The starting design is a nanobody that sets its CDR2 and CDR3 loops against a beta-ketoacyl synthase-like N-terminal domain-containing protein from Rathayibacter toxicus, shown here as what may be a single domain.

Target sequence: MTLGLRIRALVGTAVNPPAVPGFILSQFAPSVLDAANRALRDAALTEAERTLTGILLLTPCGDSETRDIVKQILDEHRRLSPLLLVQSTPTSIAGKIAADWGLTGPITTLATEQKLDGPVVAAIAVELLSDDDLTALLVIRQTPPTADTPALAAASVLSRKERT

Starting design: QVQLVESGGGLVQAGGSLRLSCAASGYTAGLSAYGWFRQAPGKEREGVAAMLDLIGLTLYADSVKGRFTISRDKGKNTVYLQMDSLKPEDTATYYCAANSAGGNMDEFKQWGQGTQVTVSS

This is the structural model for those sequences.
């Protein structure tokens, strides 16, 4: 080889991902969580591996639907629940994934309109794995909805090539 | 079942270019990872490039970074390897590989027959 990485899992989200309590205003968090859960199940990481696993969430716009609702509430001078503000950030669902699975590595969220090409994504993943001496990295790419497609997510679990 | 057929190999002088093609046919729905591998005589097969379309990740071996480019035409179910600035050490049989989403992806499950690339000095 030597591509430098093992691909432990690669999945896309289901058409109708399960609802997520506390993330009810859009399909952003349900799609991200479904893809992450399926990828982590397929990767079958040990508890030791999970404690050395980080998250990289790639989303061009974040949860724009929830954010628009929050903005409307504020523009109408209504009271806004602090929990709703938390739900409007893309890092919140990454934090839930980390808590649910016992992932204690760093969480990195890249929310940029610019298209990141595949070699740049690979370089970021390699750096995150090396910089924090992680055993694995959960990479999630979220695709915002269009008129013809719902919000989608895909996830992969990457690890460094084994040294033993 | 899925079949992968490589083409575009041949003899080329050092510094030259070749473009390998890998046509996928059969039950191709659900293919989500693609790779190019190579094997020189007397050596183990090594990964050259991989593409994980679902997450937009592209990997290259250090020895080919900046010279080789993997790409895909979804409409033709075809994966390409553009090889520029070829060196004699790139001489090998090149194999296309693919896998569907799900499960452990340590091993690609679908393989082509291979195409020979020979780079003369």
């Amino acid at each position: 080889m030597t591509l430098g990485l093992r691909i432990r899992a690669l999945v896309g989200t289901a058409v109708n991902p399960p609802a997520v309590p506390g993330f009810i205003l859009s399909q952003f968090a349900p799609s991200v969580l479904d893809a992450a859960n399926r990828a982590l199940r397929d990767a079958a990481l040990t508890e030791a591996e999970r404690t050395l696993t980080g998250i990289l969430l790639l989303t061009p716009c974040g949860d724009s639907e929830t954010r628009d609702i929050v903005k409307q509430i504020l523009d109408e001078h209504r009271r806004l629940s602090p929990l709703l503000l938390v739900q409007s950030t893309p890092t919140s669902i990454a934090g839930k994934i980390a808590a649910d699975w016992g992932l204690t590595g760093p969480i990195t969220t890249l929310a940029t309109e610019q298209k990141l090409d595949g070699p740049v994504v690979a370089a970021i993943a390699v750096e995150l794995l090396s910089d924090d001496d992680l055993t694995a990295l959960l990479v999630i790419r979220q695709t915002p909805p269009t008129a013809d497609t719902p919000a989608l997510a895909a996830a992969s679990v990457l690890s460094r090539k084994e040294r033993t | 079942q899925v079949q992968l057929v490589e083409s575009g190999g041949g003899l080329v002088q050092a510094g030259g270019s070749l473009r390998l093609s890998c046509a996928a046919s059969g039950y191709t729905a659900g293919l989500s990872a693609y790779g190019w591998f190579r094997q020189a005589p007397g050596k183990e097969r090594e990964g050259v490039a991989a593409m994980l379309d679902l997450i937009g990740l592209t990997l290259y071996a250090d020895s080919v970074k900046g010279r080789f480019t993997i790409s895909r035409d979804k409409g033709k179910n075809t994966v390409y390897l553009q090889m520029d600035s070829l060196k004699p050490e790139d001489t090998a049989t090149y194999y296309c590989a693919a896998n569907s989403a799900g499960g452990n992806m340590d091993e690609f499950k679908q393989w082509g027959q291979g195409t020979q690339v020979t780079v003369s000095s």

Numbering runs sequentially along each chain, with no antibody scheme. The binder's CDR2 lays hydrophobic side chains across the target's strands, around Ile7, Leu10 and Ala154, and reaches the helix carrying Val121. CDR3 adds polar links to the target's Arg6, Asp42 and Leu10 backbone. All structures and outcomes here are computed, and none has been checked by experiment. Each mutant is made from, and compared with, the best design so far, called the incumbent.

## Mutant 1: I55L

Problem: What happens when I55L exchanges a CDR2 isoleucine for its isomer?

Solution: The mutant scores below the incumbent. Ile55 nestles among the target's Leu10, Val139, Arg141, Ala154, Ala155 and Ser156, with a backbone hydrogen bond to Arg141. With leucine, the complex cannot be reliably placed. Since only the branching changes, this pocket probably reads shape as well as hydrophobicity.

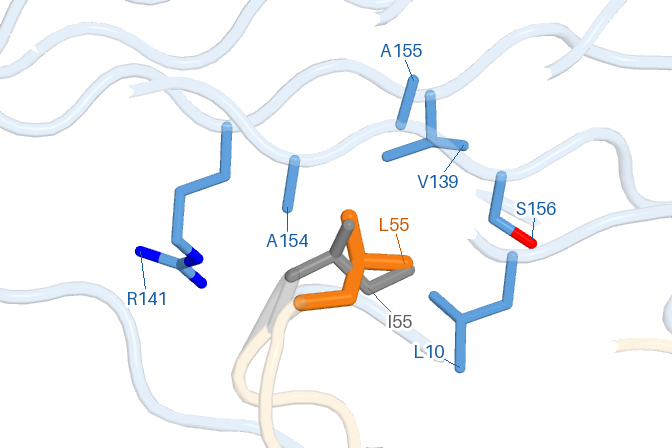
I55L is shown with the old side chain gray, the new one orange and target residues blue, including Leu10, Val139 and Arg141. Throughout, dashed lines are the polar contacts of just the one model drawn; some don't hold up in repeat predictions, and the text doesn't count them.

## Mutant 2: D106Y

Problem: How does D106Y, an aromatic ring in place of a CDR3 acid, fare?

Solution: It ranks far worse. Asp106 forms a salt bridge with the target's Arg6, which neutral tyrosine cannot reproduce. The mutant's placement is uncertain, so the lost charge pairing is a likely cause rather than a demonstrated one.

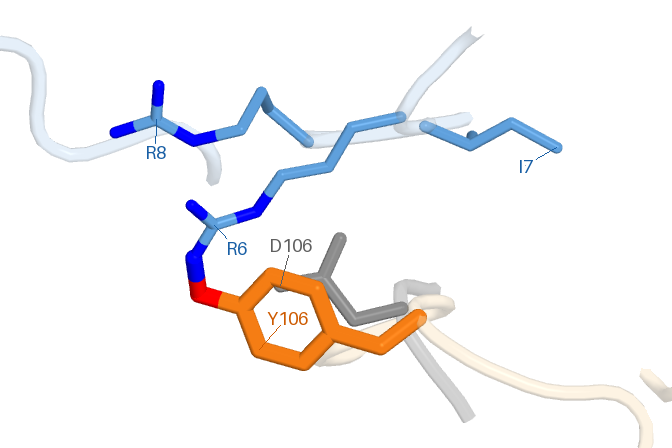
D106Y appears beside the target's Arg6, Ile7 and Arg8.

## Mutant 3: I55Y

Problem: Back in CDR2, what does I55Y do?

Solution: By the score, this mutant is far inferior, and it yields no dependable binding geometry. Tyrosine brings a broad ring and a hydroxyl to the site between the target's Leu10, Val139 and Ala154. A pocket that disfavors even leucine plausibly has more trouble with this larger change of shape.

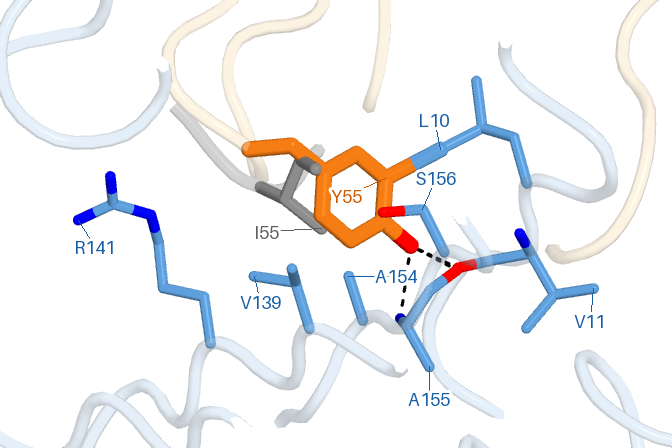
I55Y is drawn with target residues including Leu10, Val139, Arg141 and Ala154.

## Mutant 4: L54N and D106N

Problem: Where does a mutant rank with an amide in each loop, L54N in CDR2 and D106N in CDR3?

Solution: It scores far below the incumbent. Leu54 covers the target's Leu10, Val11 and Ala154, a nonpolar surface poorly suited to asparagine, while Asn106 lacks the charge that pairs with Arg6. No trustworthy arrangement emerges, and either substitution could be responsible.

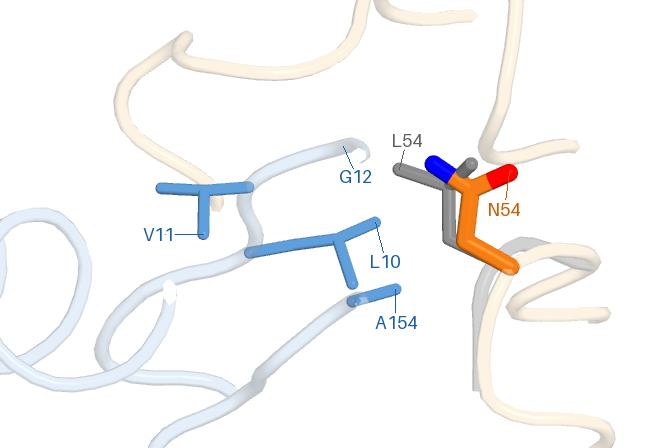
L54N is seen near the target's Leu10, Val11, Gly12 and Ala154.

## Mutant 5: M105Y and D106Y

Problem: What comes of adjacent tyrosines in CDR3, through M105Y and D106Y?

Solution: The pair ranks worse. It replaces both the flexible Met105, which lies against the target's Ile7 and Leu10, and the acid that engages Arg6. The drop is smaller than for D106Y alone, but with neither complex reliably placed, contacts cannot say why.

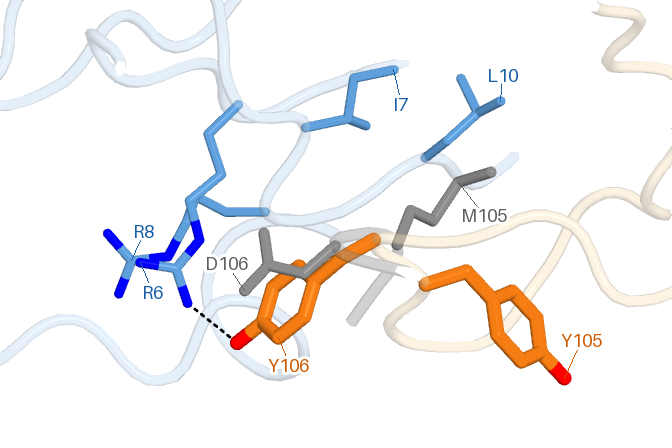
M105Y and D106Y are shown with the target's Arg6, Ile7, Arg8 and Leu10.

## Mutant 6: L52R

Problem: How does the score respond when L52R puts a positive charge in CDR2?

Solution: The mutant is far inferior to the incumbent. Leu52 rests on the target's Ile7 and Leu10, whose hydrocarbon side chains offer nothing to compensate a charge. That mismatch may be why the prediction finds no convincing position for the arginine mutant.

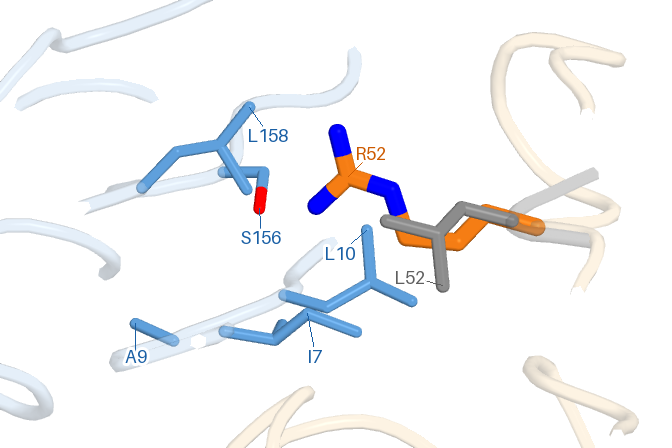
L52R, laid onto the earlier design's pose, is drawn with target residues including Ile7, Leu10 and Leu158.

## Mutant 7: G103R

Problem: And if arginine enters CDR3 instead, as G103R?

Solution: This mutant scores above the incumbent and takes its place. Gly103 offers a backbone hydrogen bond to the target's Asp42, whereas Arg103 leans against that acidic residue, a suitable neighbor for a positive side chain. The binder's Asn104 also gains hydrogen bonds to Arg6 and, backbone to backbone, to Arg8, and Asp106 settles against Arg6. The benefit may therefore come from a better-seated loop.

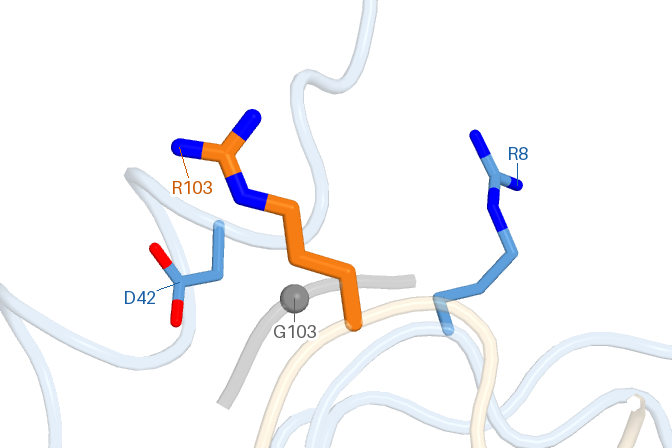
G103R is shown next to the target's Arg8 and Asp42.

## Mutant 8: R103H and D106T

Problem: What follows when R103H and D106T replace two charged CDR3 residues?

Solution: The result ranks far worse, with its docking left unresolved. Histidine is shorter than the arginine that meets the target's Asp42, and mostly neutral. Threonine gives up the acid of Asp106, which touches Arg6 and Ile7 and forms the salt bridge. The effects cannot be separated, though every mutant lacking that acid has scored lower.

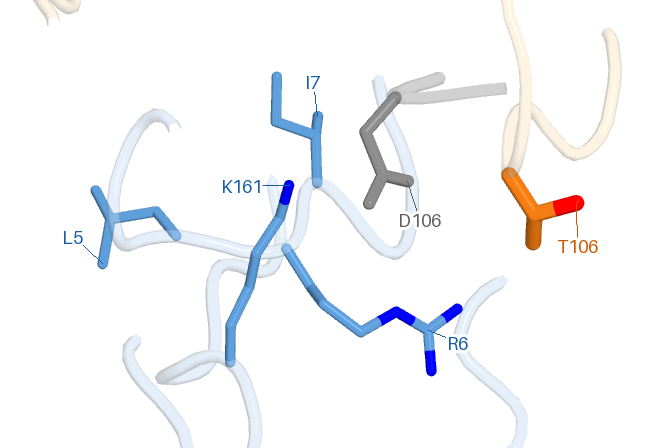
D106T, laid onto the earlier design's pose, appears with the target's Leu5, Arg6, Ile7 and Lys161.

## Mutant 9: L52N

Problem: What does L52N, polar but uncharged, do in CDR2?

Solution: It scores far below the incumbent and cannot be positioned with confidence. Asparagine is close to leucine in size, so bulk and charge alone cannot explain the trouble at this position. Losing the hydrophobic cover over the target's Ile7 and Leu10 would account for both this result and arginine's.

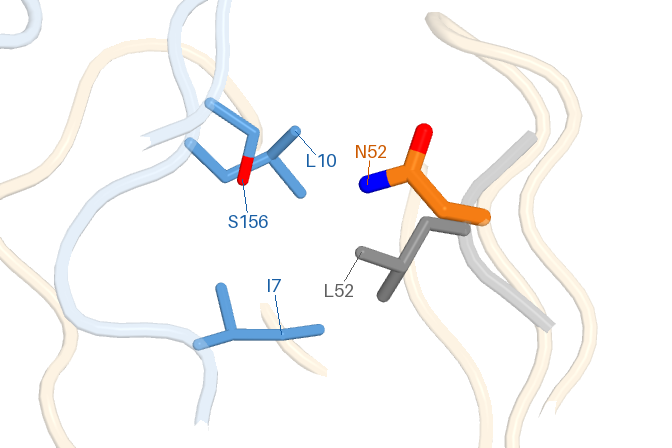
L52N is drawn beside the target's Ile7, Leu10 and Ser156.

## Mutant 10: A101E

Problem: How does A101E, a longer and acidic side chain in CDR3, compare?

Solution: It is superior by the score and becomes the incumbent, keeping Arg103. Ala101 only grazes the target's Leu10. Glu101 extends along Val11 and hydrogen-bonds to the backbone of Gly12. Its length and polar tip apparently engage a stretch of strand that alanine cannot reach.

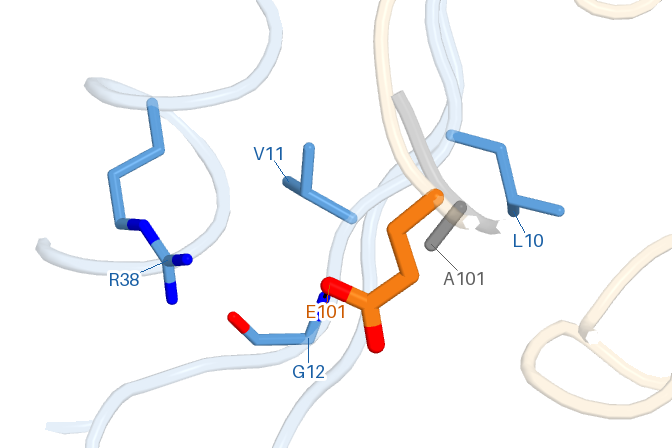
A101E is shown with the target's Leu10, Val11, Gly12 and Arg38.

## Mutant 11: L52K

Problem: Where does lysine land in CDR2, with L52K?

Solution: Far below the incumbent is where it scores, and its placement is unreliable. Lysine has a hydrocarbon stem but ends in a charge. Like arginine and asparagine, it seems a poor stand-in for leucine against the target's nonpolar Ile7 and Leu10.

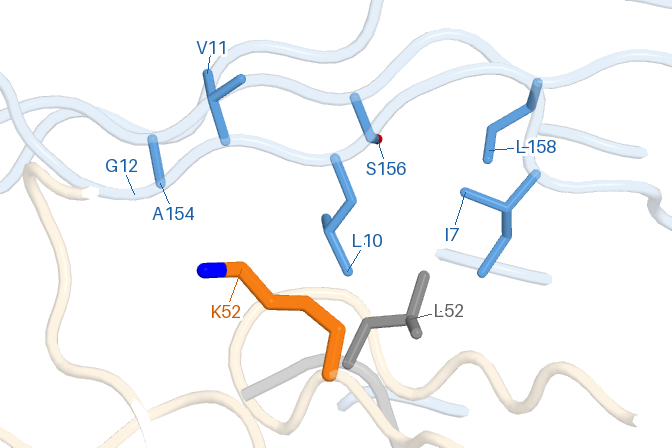
L52K appears among target residues including Ile7, Leu10, Ala154 and Ser156.

## Mutant 12: L59F

Problem: What is the effect of L59F, a larger hydrophobic residue in CDR2?

Solution: The mutant ranks worse. Leu59 contacts the target's Leu3 and Leu5, while Phe59 keeps Leu5 and trades Leu3 for Ala122 and Leu158. Elsewhere, the binder's Leu54 gains Val11, but Ile55 loses its contact with Arg141 and Thr58 with Pro119. The ring may find its new partners by nudging the rest of the loop.

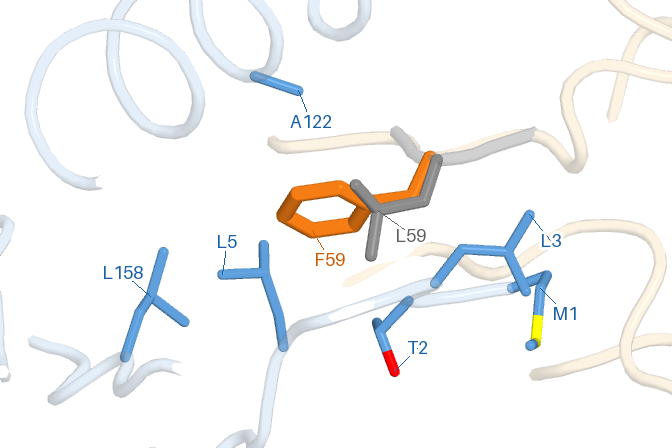
L59F is drawn with target residues including Leu3, Leu5, Ala122 and Leu158.

## Mutant 13: L54V

Problem: What about a smaller hydrophobic residue in CDR2, as in L54V?

Solution: By the score, the mutant is inferior. Val54 touches the target's Leu10 and Ala154, just as Leu54 does in the incumbent, and the binder's framework Phe37 loses contact with the target's Met1. Valine may fill the space less fully, but the contacts give no clear explanation.

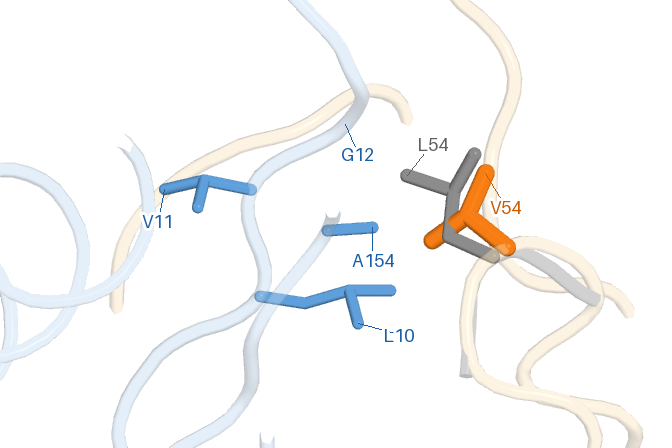
L54V is seen with the target's Leu10, Val11, Gly12 and Ala154.

## Mutant 14: A50V and L57M

Problem: How do A50V and L57M, both nonpolar substitutions in CDR2, fare together?

Solution: They rank better, and both pass into the new incumbent. Ala50 merely brushes the target's Leu3, whereas Val50 sits against Thr2 and Leu3. Met57 retains leucine's contacts with Val121 and Ala122 and stretches to Leu158. The binder's Leu54 also picks up Val11, while Phe37 leaves Met1. Fuller hydrophobic packing is a reasonable explanation, though neither substitution can be credited alone.

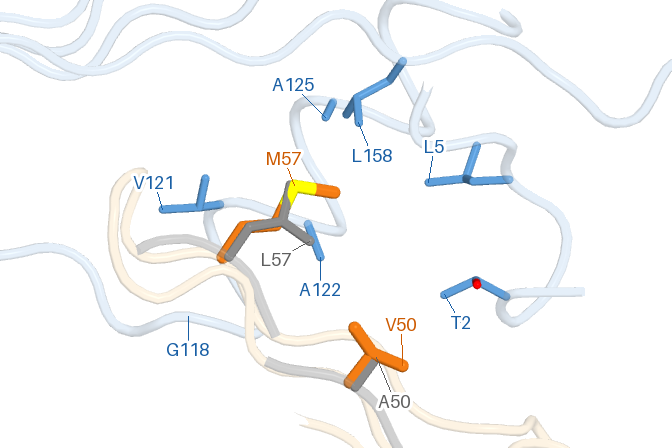
A50V and L57M are shown with target residues including Thr2, Val121, Ala122 and Leu158.

## Mutant 15: Y34F and D53E

Problem: What results from two conservative substitutions, Y34F in CDR1 and D53E in CDR2?

Solution: The mutant scores about level with the incumbent, which stays. Neither tyrosine nor phenylalanine at position 34 touches the target consistently. Asp53 has only a marginal contact with the target's Arg141, and Glu53 has no lasting one. Both positions appear peripheral.

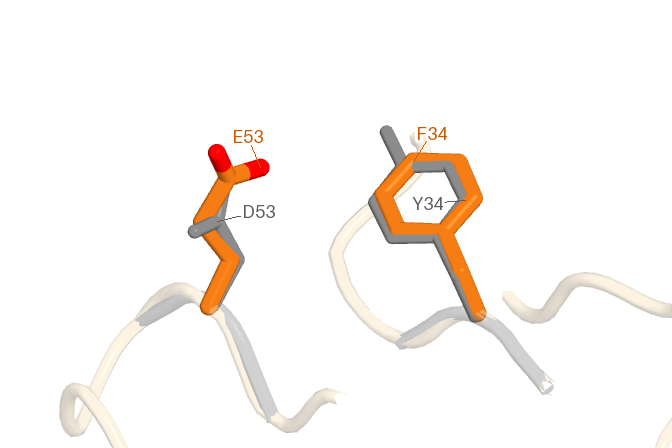
Y34F and D53E are shown with no target residue close enough to be drawn.

## What the target wants

The best design overall is mutant 14, which carries A50V, L57M, A101E and G103R. It scores far above the start, and its interface is predicted with confidence.

Final design: QVQLVESGGGLVQAGGSLRLSCAASGYTAGLSAYGWFRQAPGKEREGVAVMLDLIGMTLYADSVKGRFTISRDKGKNTVYLQMDSLKPEDTATYYCAANSEGRNMDEFKQWGQGTQVTVSS

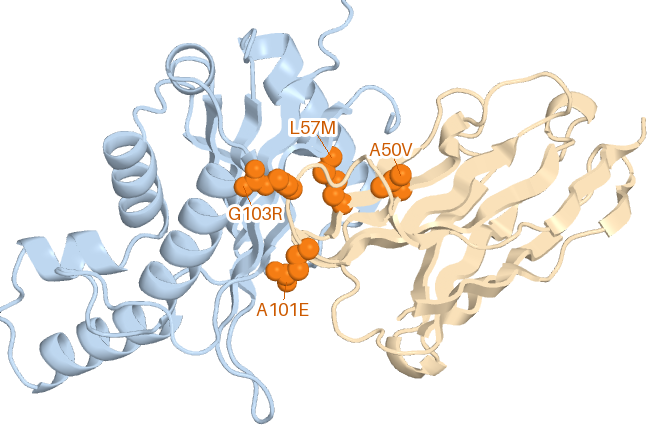
The whole final complex has the target in pale blue, the binder in pale orange and the side chains that differ from the start as orange spheres.

In CDR2, the predictions favor closely fitted hydrophobic side chains: Leu52 on the target's Ile7 and Leu10, Leu54 on Leu10, Val11 and Ala154, and Ile55 in the pocket beside Val139. Val50 and Met57, tested only together, extend this surface toward Leu3 and Leu158. Leu59 lies against Leu5 and Ala122, and the backbone of Thr58 bonds to Gly118.

In CDR3, they favor hydrogen bonds and complementary charges. The binder's Gly102, Asn104 and Met105 pair backbone to backbone with the target's Leu10, Arg8 and Ile7, and Met105 adds nonpolar contact. Glu101 reaches the Gly12 backbone, while in the final model Arg103 forms a salt bridge with Asp42 and Asp106 with Arg6.

The predictions argue against polar or charged residues at binder position 52, loss of the acid at 106, leucine or tyrosine at 55, valine at 54 and phenylalanine at 59. The modelled gains come from lengthening side chains near additional target surface while leaving Leu52, Leu54, Ile55 and Asp106 intact.